Designing a minibinder against a transposase helix-turn-helix domain

A histidine stands among the hydrophobic side chains of this largely helical site, offering both a flat ring and a hydrogen-bonding partner. The target is a putative transposase helix-turn-helix domain-containing protein from Oscillatoriophycideae, and the binder has 82 residues. All structures and outcomes here are model predictions, untested by experiment.

Target sequence: MEKAYSFRFYPTPKQESLLRRTLGCVRLVYNKALHERTQAWYKKQERVGYAQTSSMLTEWKKQEELDFLNEVSCVPLQQGLRHLQTAFTISALLGSV

Starting binder: MSKEEIKELIREQAENAVKAVKLLYGDKLSAKALKLFEKSFMKMMGTVFKEFGISPKKVFNITYDEMMKVLKENYPDVDFNQ

Predicted complex (target, then binder):
Amino acid sequence: MEKAYSFRFYPTPKQESLLRRTLGCVRLVYNKALHERTQAWYKKQERVGYAQTSSMLTEWKKQEELDFLNEVSCVPLQQGLRHLQTAFTISALLGSV
Amino acid sequence: MSKEEIKELIREQAENAVKAVKLLYGDKLSAKALKLFEKSFMKMMGTVFKEFGISPKKVFNITYDEMMKVLKENYPDVDFNQ
């Protein structure tokens, strides 16, 4: 009975804040890349993929308004972009090219 | 952090991710599409938790359950029973 409650995570307040900020940045990067990919397709019929959105992330980190993206690990941000690629794969009927 | 706080964080990520799939794919979700989403989402969340010292294995069930709740809410006409 007692062993069914084994999950534990005891962050400091700083670690908890960073986790929450990291996930927020993942959502922001994901949504921004989604916008760029959909705009490229709807306006220009251009397919923007993961490699292009990864490059855009690098450029966004240089913008003063988005400098806070440098406060979190890049690894989860890149994984967010990879998950976005999966969403587009689903949309394209699983890449039947 | 409490179990409920972790669930909240997972749900926020799942809602964001499913919104994109819904926007791009519409109201249908094939078994293959579901499997791809599950794998990718679990990998993404596992990557985040691992960087904070949370074993992906330890949070697997919580992450999967919250993801599936969000999927079922957004795809009510889809049969998630394989």
């Amino acid at each position: 009975m007692e062993k069914a409650y084994s999950f534990r995570f005891y962050p400091t307040p700083k670690q908890e804040s960073l986790l929450r900020r990291t996930l927020g940045c993942v959502r922001l990067v994901y949504n921004k890349a989604l916008h760029e990919r959909t705009q490229a397709w709807y306006k220009k019929q251009e397919r923007v993929g993961y490699a292009q959105t990864s490059s855009m992330l690098t450029e966004w980190k240089k913008q003063e308004e988005l400098d806070f993206l440098n406060e979190v690990s890049c690894v989860p941000l890149q994984q967010g972009l990879r998950h976005l690629q999966t969403a587009f794969t689903i949309s394209a009927l699983l890449g039947s090219v | 952090m409490s179990k409920e706080e972790i669930k909240e964080l997972i749900r926020e990520q799942a809602e964001n991710a499913v919104k994109a799939v819904k926007l791009l794919y519409g109201d249908k979700l094939s078994a293959k599409a579901l499997k791809l989403f599950e794998k990718s989402f679990m990998k993404m969340m596992g990557t985040v938790f691992k960087e904070f010292g949370i074993s992906p294995k330890k949070v697997f069930n919580i992450t999967y359950d919250e993801m599936m709740k969000v999927l079922k809410e957004n795809y009510p006409d889809v049969d998630f029973n394989q």

The binder's first helix runs past target Leu19, Leu23 and Arg27, while its second passes target Pro76, Gln79 and that histidine, His83. Each candidate makes replacements in the parent, the best binder so far, and is compared with it.

The first candidate changes methionine 1 to alanine, glutamine 13 to tyrosine, alanine 20 to proline and leucine 23 to tyrosine. It behaves in the model as a severely compromised binder, with no reliable placement on the target. In the parent, Met1 lies against target Phe9, Pro11 and Leu19, and Gln13 hydrogen-bonds to target Arg27. Losing these could matter, as could a proline within the first helix.

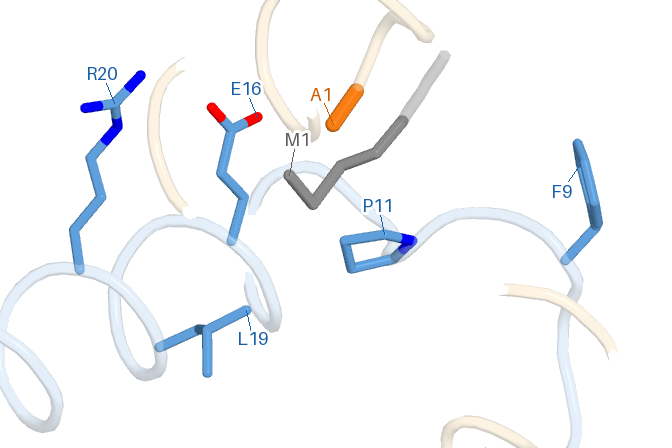
Methionine 1 to alanine near target Phe9, Pro11 and Leu19, with the old side chain gray, the new one orange and target residues blue. These views use one predicted model apiece and draw its polar contacts as dashes; the text follows the consensus of the predictions, so the two can differ.

Next comes leucine 24 to glutamine. For binding to the target, this is predicted to be detrimental. The leucine contacts target Leu34, Ala87 and Phe88. Glutamine keeps Phe88 and hydrogen-bonds to target Thr38, but gives up the other two and a backbone bond to target Ser91. A polar amide seems a poor exchange in this greasy patch.

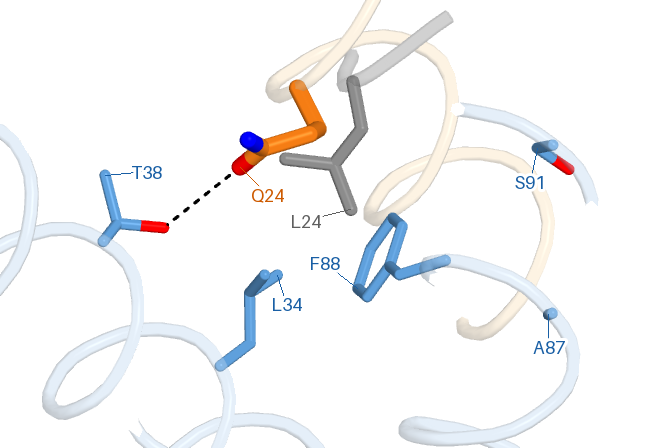
Leucine 24 to glutamine, with target Leu34, Thr38 and Phe88.

Replacing phenylalanine 37 with histidine appears strongly beneficial to predicted binding. Phenylalanine simply rests against target His83, whereas histidine also hydrogen-bonds to it and touches target Ala87. Nearby, binder Tyr25 gains a bond to the backbone of target Ala87, and binder Leu29 reaches target Ile90 and Leu94. A smaller, polar ring probably lets this region seat better. The candidate becomes the parent.

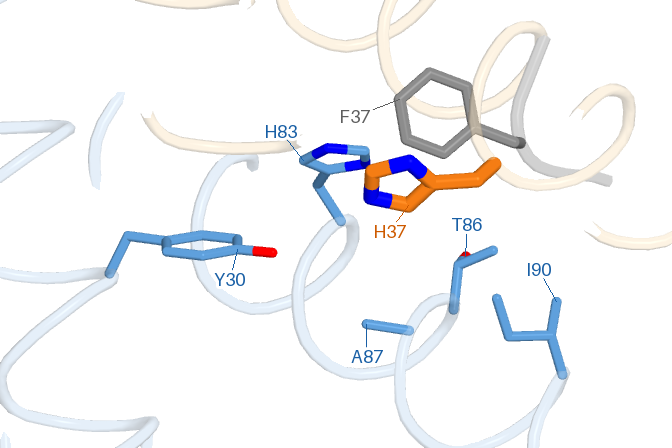
Phenylalanine 37 to histidine, with target His83, Ala87 and Ile90.

The following candidate takes methionine 1 to proline, tyrosine 25 to asparagine, lysine 43 to serine and lysine 58 to glutamate. The computed outcome is a large loss of binding, and the complex cannot be modelled with confidence. Both lysines only graze the target, so the likelier causes are losing Met1 or Tyr25, whose ring lies against target Ile90, Ser91 and Leu94.

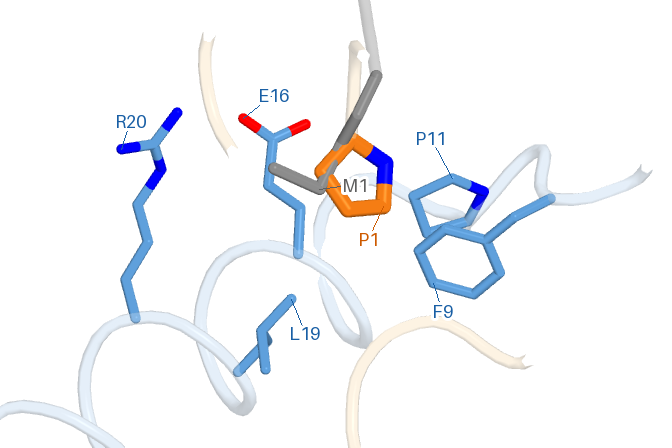
Methionine 1 to proline, overlaid on the parent's pose, with target Phe9, Pro11 and Leu19.

A variant with lysine 3 to glutamate, alanine 17 to serine, lysine 28 to arginine and valine 48 to isoleucine behaves in the model as an improved binder. Ser17 adds a hydrogen bond to target His83, Arg28 makes fuller contact with target Leu94, and Ile48 spans target Leu23 and Pro76, where valine reaches only the leucine. Position 3 stays clear of the target. No replacement can be credited alone, and all four pass into the new parent.

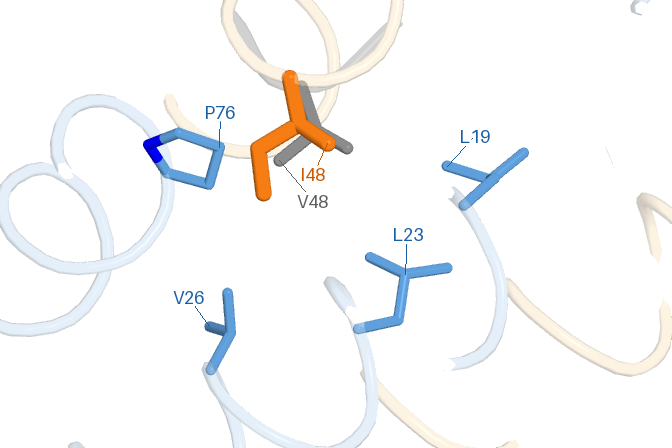
Valine 48 to isoleucine, with target Leu23, Val26 and Pro76.

For predicted binding, changing leucine 36 to arginine is neutral. Arginine keeps the contact with target Leu93 and adds target Ile90, so its long aliphatic stem apparently stands in for leucine. The parent is retained.

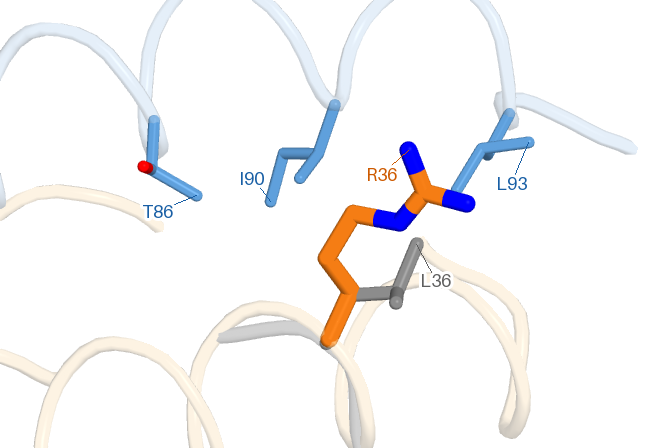
Leucine 36 to arginine, with target Ile90 and Leu93.

Combining methionine 1 to isoleucine, leucine 9 to valine, serine 40 to threonine and isoleucine 48 to tyrosine appears highly detrimental to computed binding. No dependable pose emerges. In the parent, Leu9 covers target Leu19, Arg20 and Leu23, and Ser40 hydrogen-bonds to target His83 and Thr86. Valine may fall short, or tyrosine may crowd the space by target Pro76, but the causes cannot be separated.

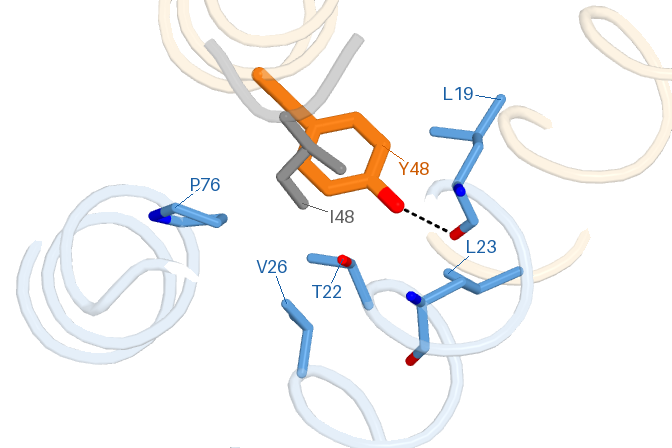
Isoleucine 48 to tyrosine, with target Leu23, Val26 and Pro76.

Another candidate changes glutamine 13 to serine, tyrosine 25 to aspartate, phenylalanine 52 to tyrosine and isoleucine 54 to leucine. The predicted outcome is a steep loss of binding, with the binder's position left uncertain. Aspartate would put a charge where a ring meets target Ala87 and Leu94, and serine may not reach target Arg27. Phe52, which sits against target Leu18, Leu19 and Thr22, may also lack room for a hydroxyl.

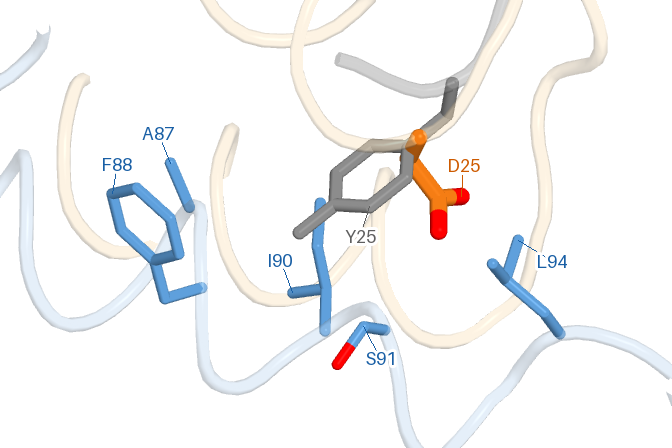
Tyrosine 25 to aspartate, overlaid on the parent's pose, with target Ala87, Ser91 and Leu94.

The variant carrying glutamate 5 to aspartate, lysine 7 to arginine, glutamate 38 to arginine and valine 59 to isoleucine is modelled as equivalent to the parent, which stays. The shorter Asp5 loses the salt bridge to target Arg20, suggesting that this pairing is dispensable. The other positions have little or no target contact.

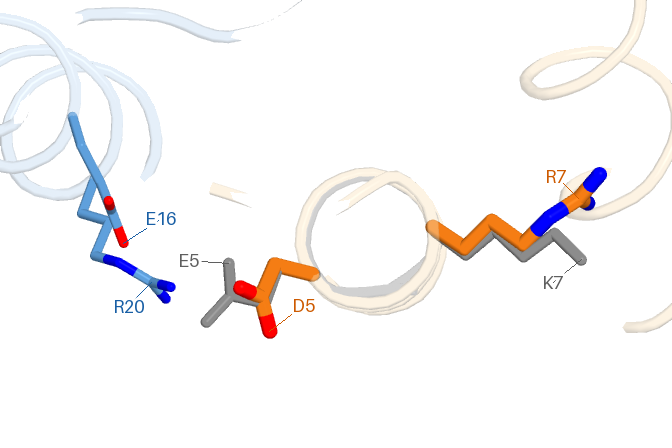
Glutamate 5 to aspartate and lysine 7 to arginine, with target Glu16 and Arg20.

Then come isoleucine 6 to threonine, asparagine 16 to serine, leucine 23 to threonine and phenylalanine 41 to methionine. For binding to the target, the set is predicted to be detrimental. Ser16 loses asparagine's hydrogen bond to target Asn31, and Thr6 gives up isoleucine's contact with target Phe9. Met41 meets target His83 more fully, but apparently does not compensate.

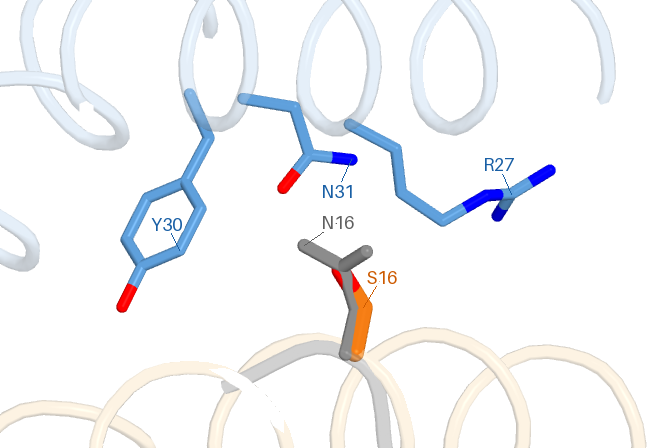
Asparagine 16 to serine, with target Arg27, Tyr30 and Asn31.

On its own, tyrosine 25 to phenylalanine appears detrimental to modelled binding. The ring still touches target Ala87 and Ser91, but the hydrogen bond to the Ala87 backbone goes, along with the contact to target Leu94. Binder Val21, Leu29 and Ala33 also lose contacts. Since only a hydroxyl is removed, that group probably anchors this end of the interface.

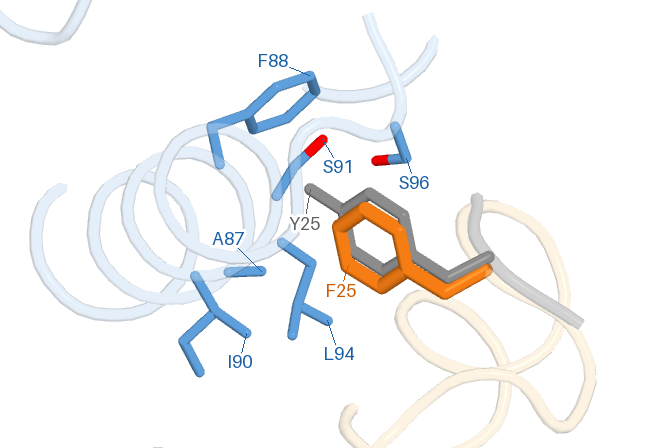
Tyrosine 25 to phenylalanine, with target Ala87, Ser91 and Leu94.

The predicted outcome of lysine 58 to aspartate is no real change in binding, and it is not kept. Lysine brushes target Phe7 and Phe9, and aspartate only Phe7. Reversing the charge seems to matter little at this fringe.

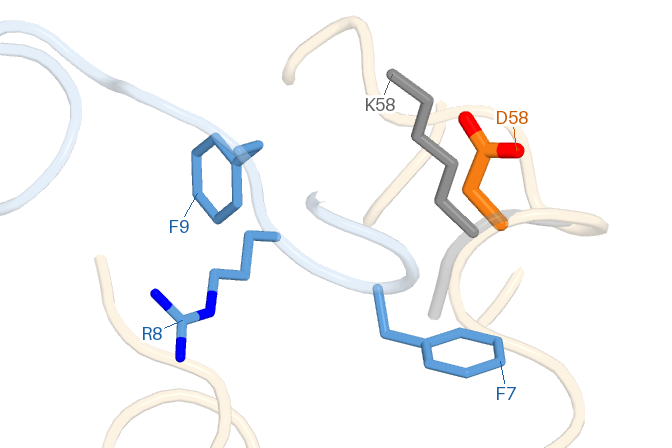
Lysine 58 to aspartate, with target Phe7, Arg8 and Phe9.

With leucine 9 to methionine, leucine 23 to methionine, isoleucine 48 to valine and threonine 63 to isoleucine, the variant behaves in the model much like the parent, which remains. Met9 preserves the contacts with target Leu19, Arg20 and Leu23. Val48 loses target Pro76 while Met23 settles against target Leu34, so the effects may be small or may cancel.

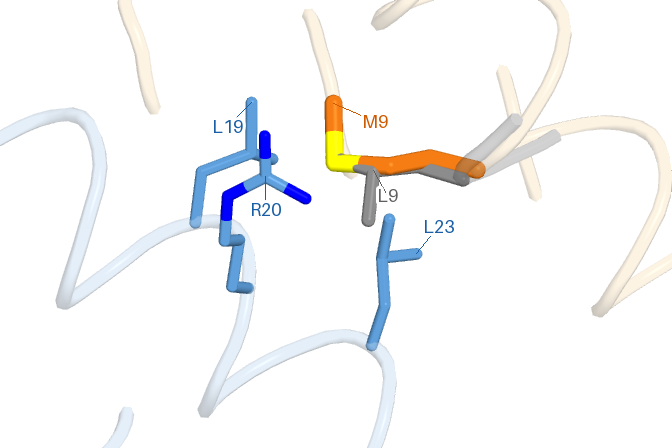
Leucine 9 to methionine, with target Leu19, Arg20 and Leu23.

A further candidate takes isoleucine 6 to leucine, leucine 9 to phenylalanine, phenylalanine 41 to leucine and threonine 47 to leucine. For predicted binding, this is strongly detrimental. Binder Phe9 no longer touches target Leu19, Leu6 shifts from target Phe9 to Phe7, and binder Gln13 loses its hold on target Leu23 and Arg27. The rigid ring may displace the first helix, though it is not tested alone.

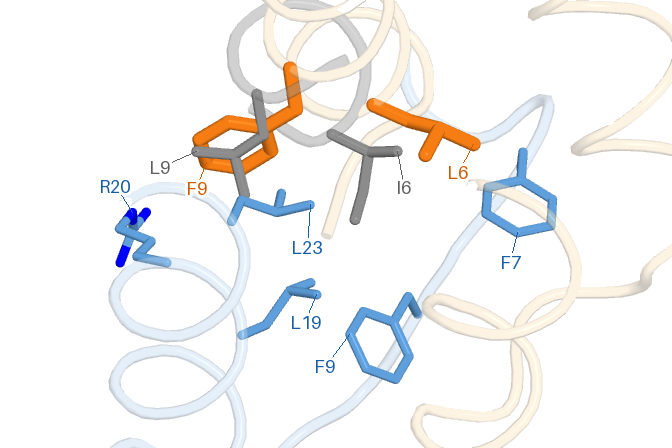
Leucine 9 to phenylalanine and isoleucine 6 to leucine, with target Phe7, Phe9, Leu19 and Leu23.

Together, serine 17 to leucine, leucine 24 to phenylalanine, valine 59 to phenylalanine and isoleucine 62 to leucine appear detrimental to computed binding. Leu17 cannot hydrogen-bond to target His83, and Phe24 trades target Leu34 for Ala87 and Ser91. Binder Gln13 and Tyr25 lose their bonds to target Arg27 and Ala87. Added contact between the third helix and target Phe7 seems insufficient compensation.

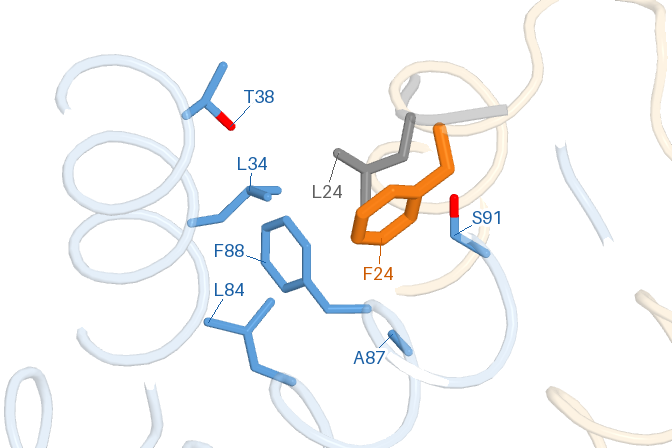
Leucine 24 to phenylalanine, with target Leu34, Ala87, Phe88 and Ser91.

The next set is leucine 23 to isoleucine, glutamate 51 to glutamine, lysine 58 to glutamate and valine 59 to leucine. The modelled outcome is essentially unchanged binding, so the parent stands. Gln51 keeps the hydrogen bond to target Ser73 and the contacts with target Val75 and Pro76, suggesting that no charge is needed there. The other positions are peripheral.

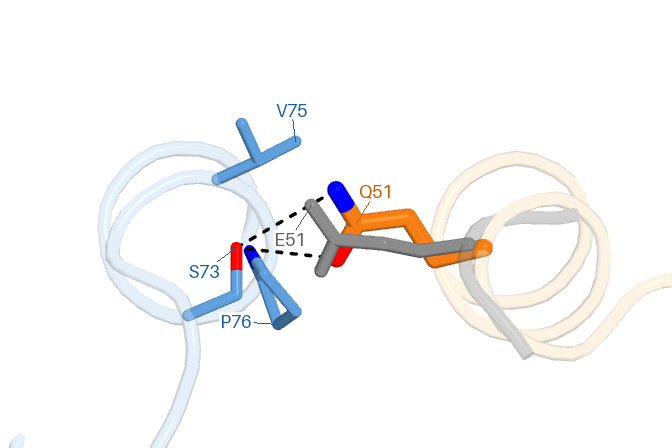
Glutamate 51 to glutamine, with target Ser73, Val75 and Pro76.

The best design overall carries Glu3, Ser17, Arg28, His37 and Ile48. It is predicted to bind far better than the start, with a confidently modelled interface.

Final binder: MSEEEIKELIREQAENSVKAVKLLYGDRLSAKALKLHEKSFMKMMGTIFKEFGISPKKVFNITYDEMMKVLKENYPDVDFNQ

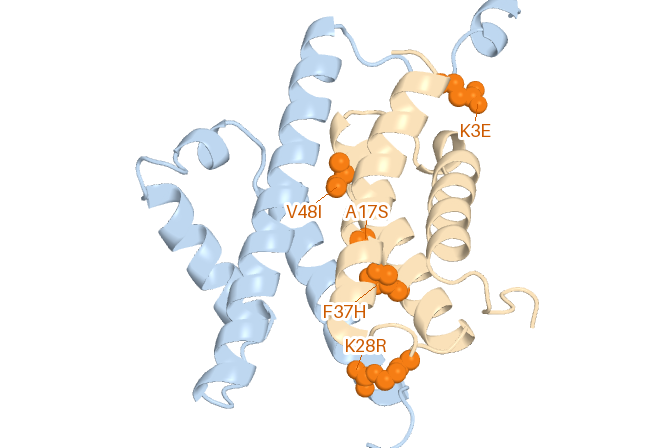
The final complex, with the target pale blue, the binder pale orange and side chains that differ from the start as orange spheres.

The predictions favor polar partners around target His83. Histidine at binder position 37 gives the clearest gain, although in the final model it contacts target His83 and Ile90 without a hydrogen bond, and binder Ser17 and Ser40 supply the bonds to His83. Single replacements also favor tyrosine at 25, with its hydroxyl available to the target Ala87 backbone, and leucine at 24 against target Leu34 and Phe88.

Evidence from combined replacements is less certain. It favors keeping binder Met1, Ile6 and Phe52, leucine or methionine at 9, and isoleucine or valine at 48, along the hydrophobic stretch around target Phe9, Leu19 and Leu23. It also favors the amides of binder Gln13 and Asn16 for reaching target Arg27 and Asn31. Binder positions 36, 51 and 58 tolerate changes of charge. The models argue against a polar side chain at 24 or losing the tyrosine at 25 and, more tentatively, against aromatic rings at 9, 24 or 48 and proline within the first helix.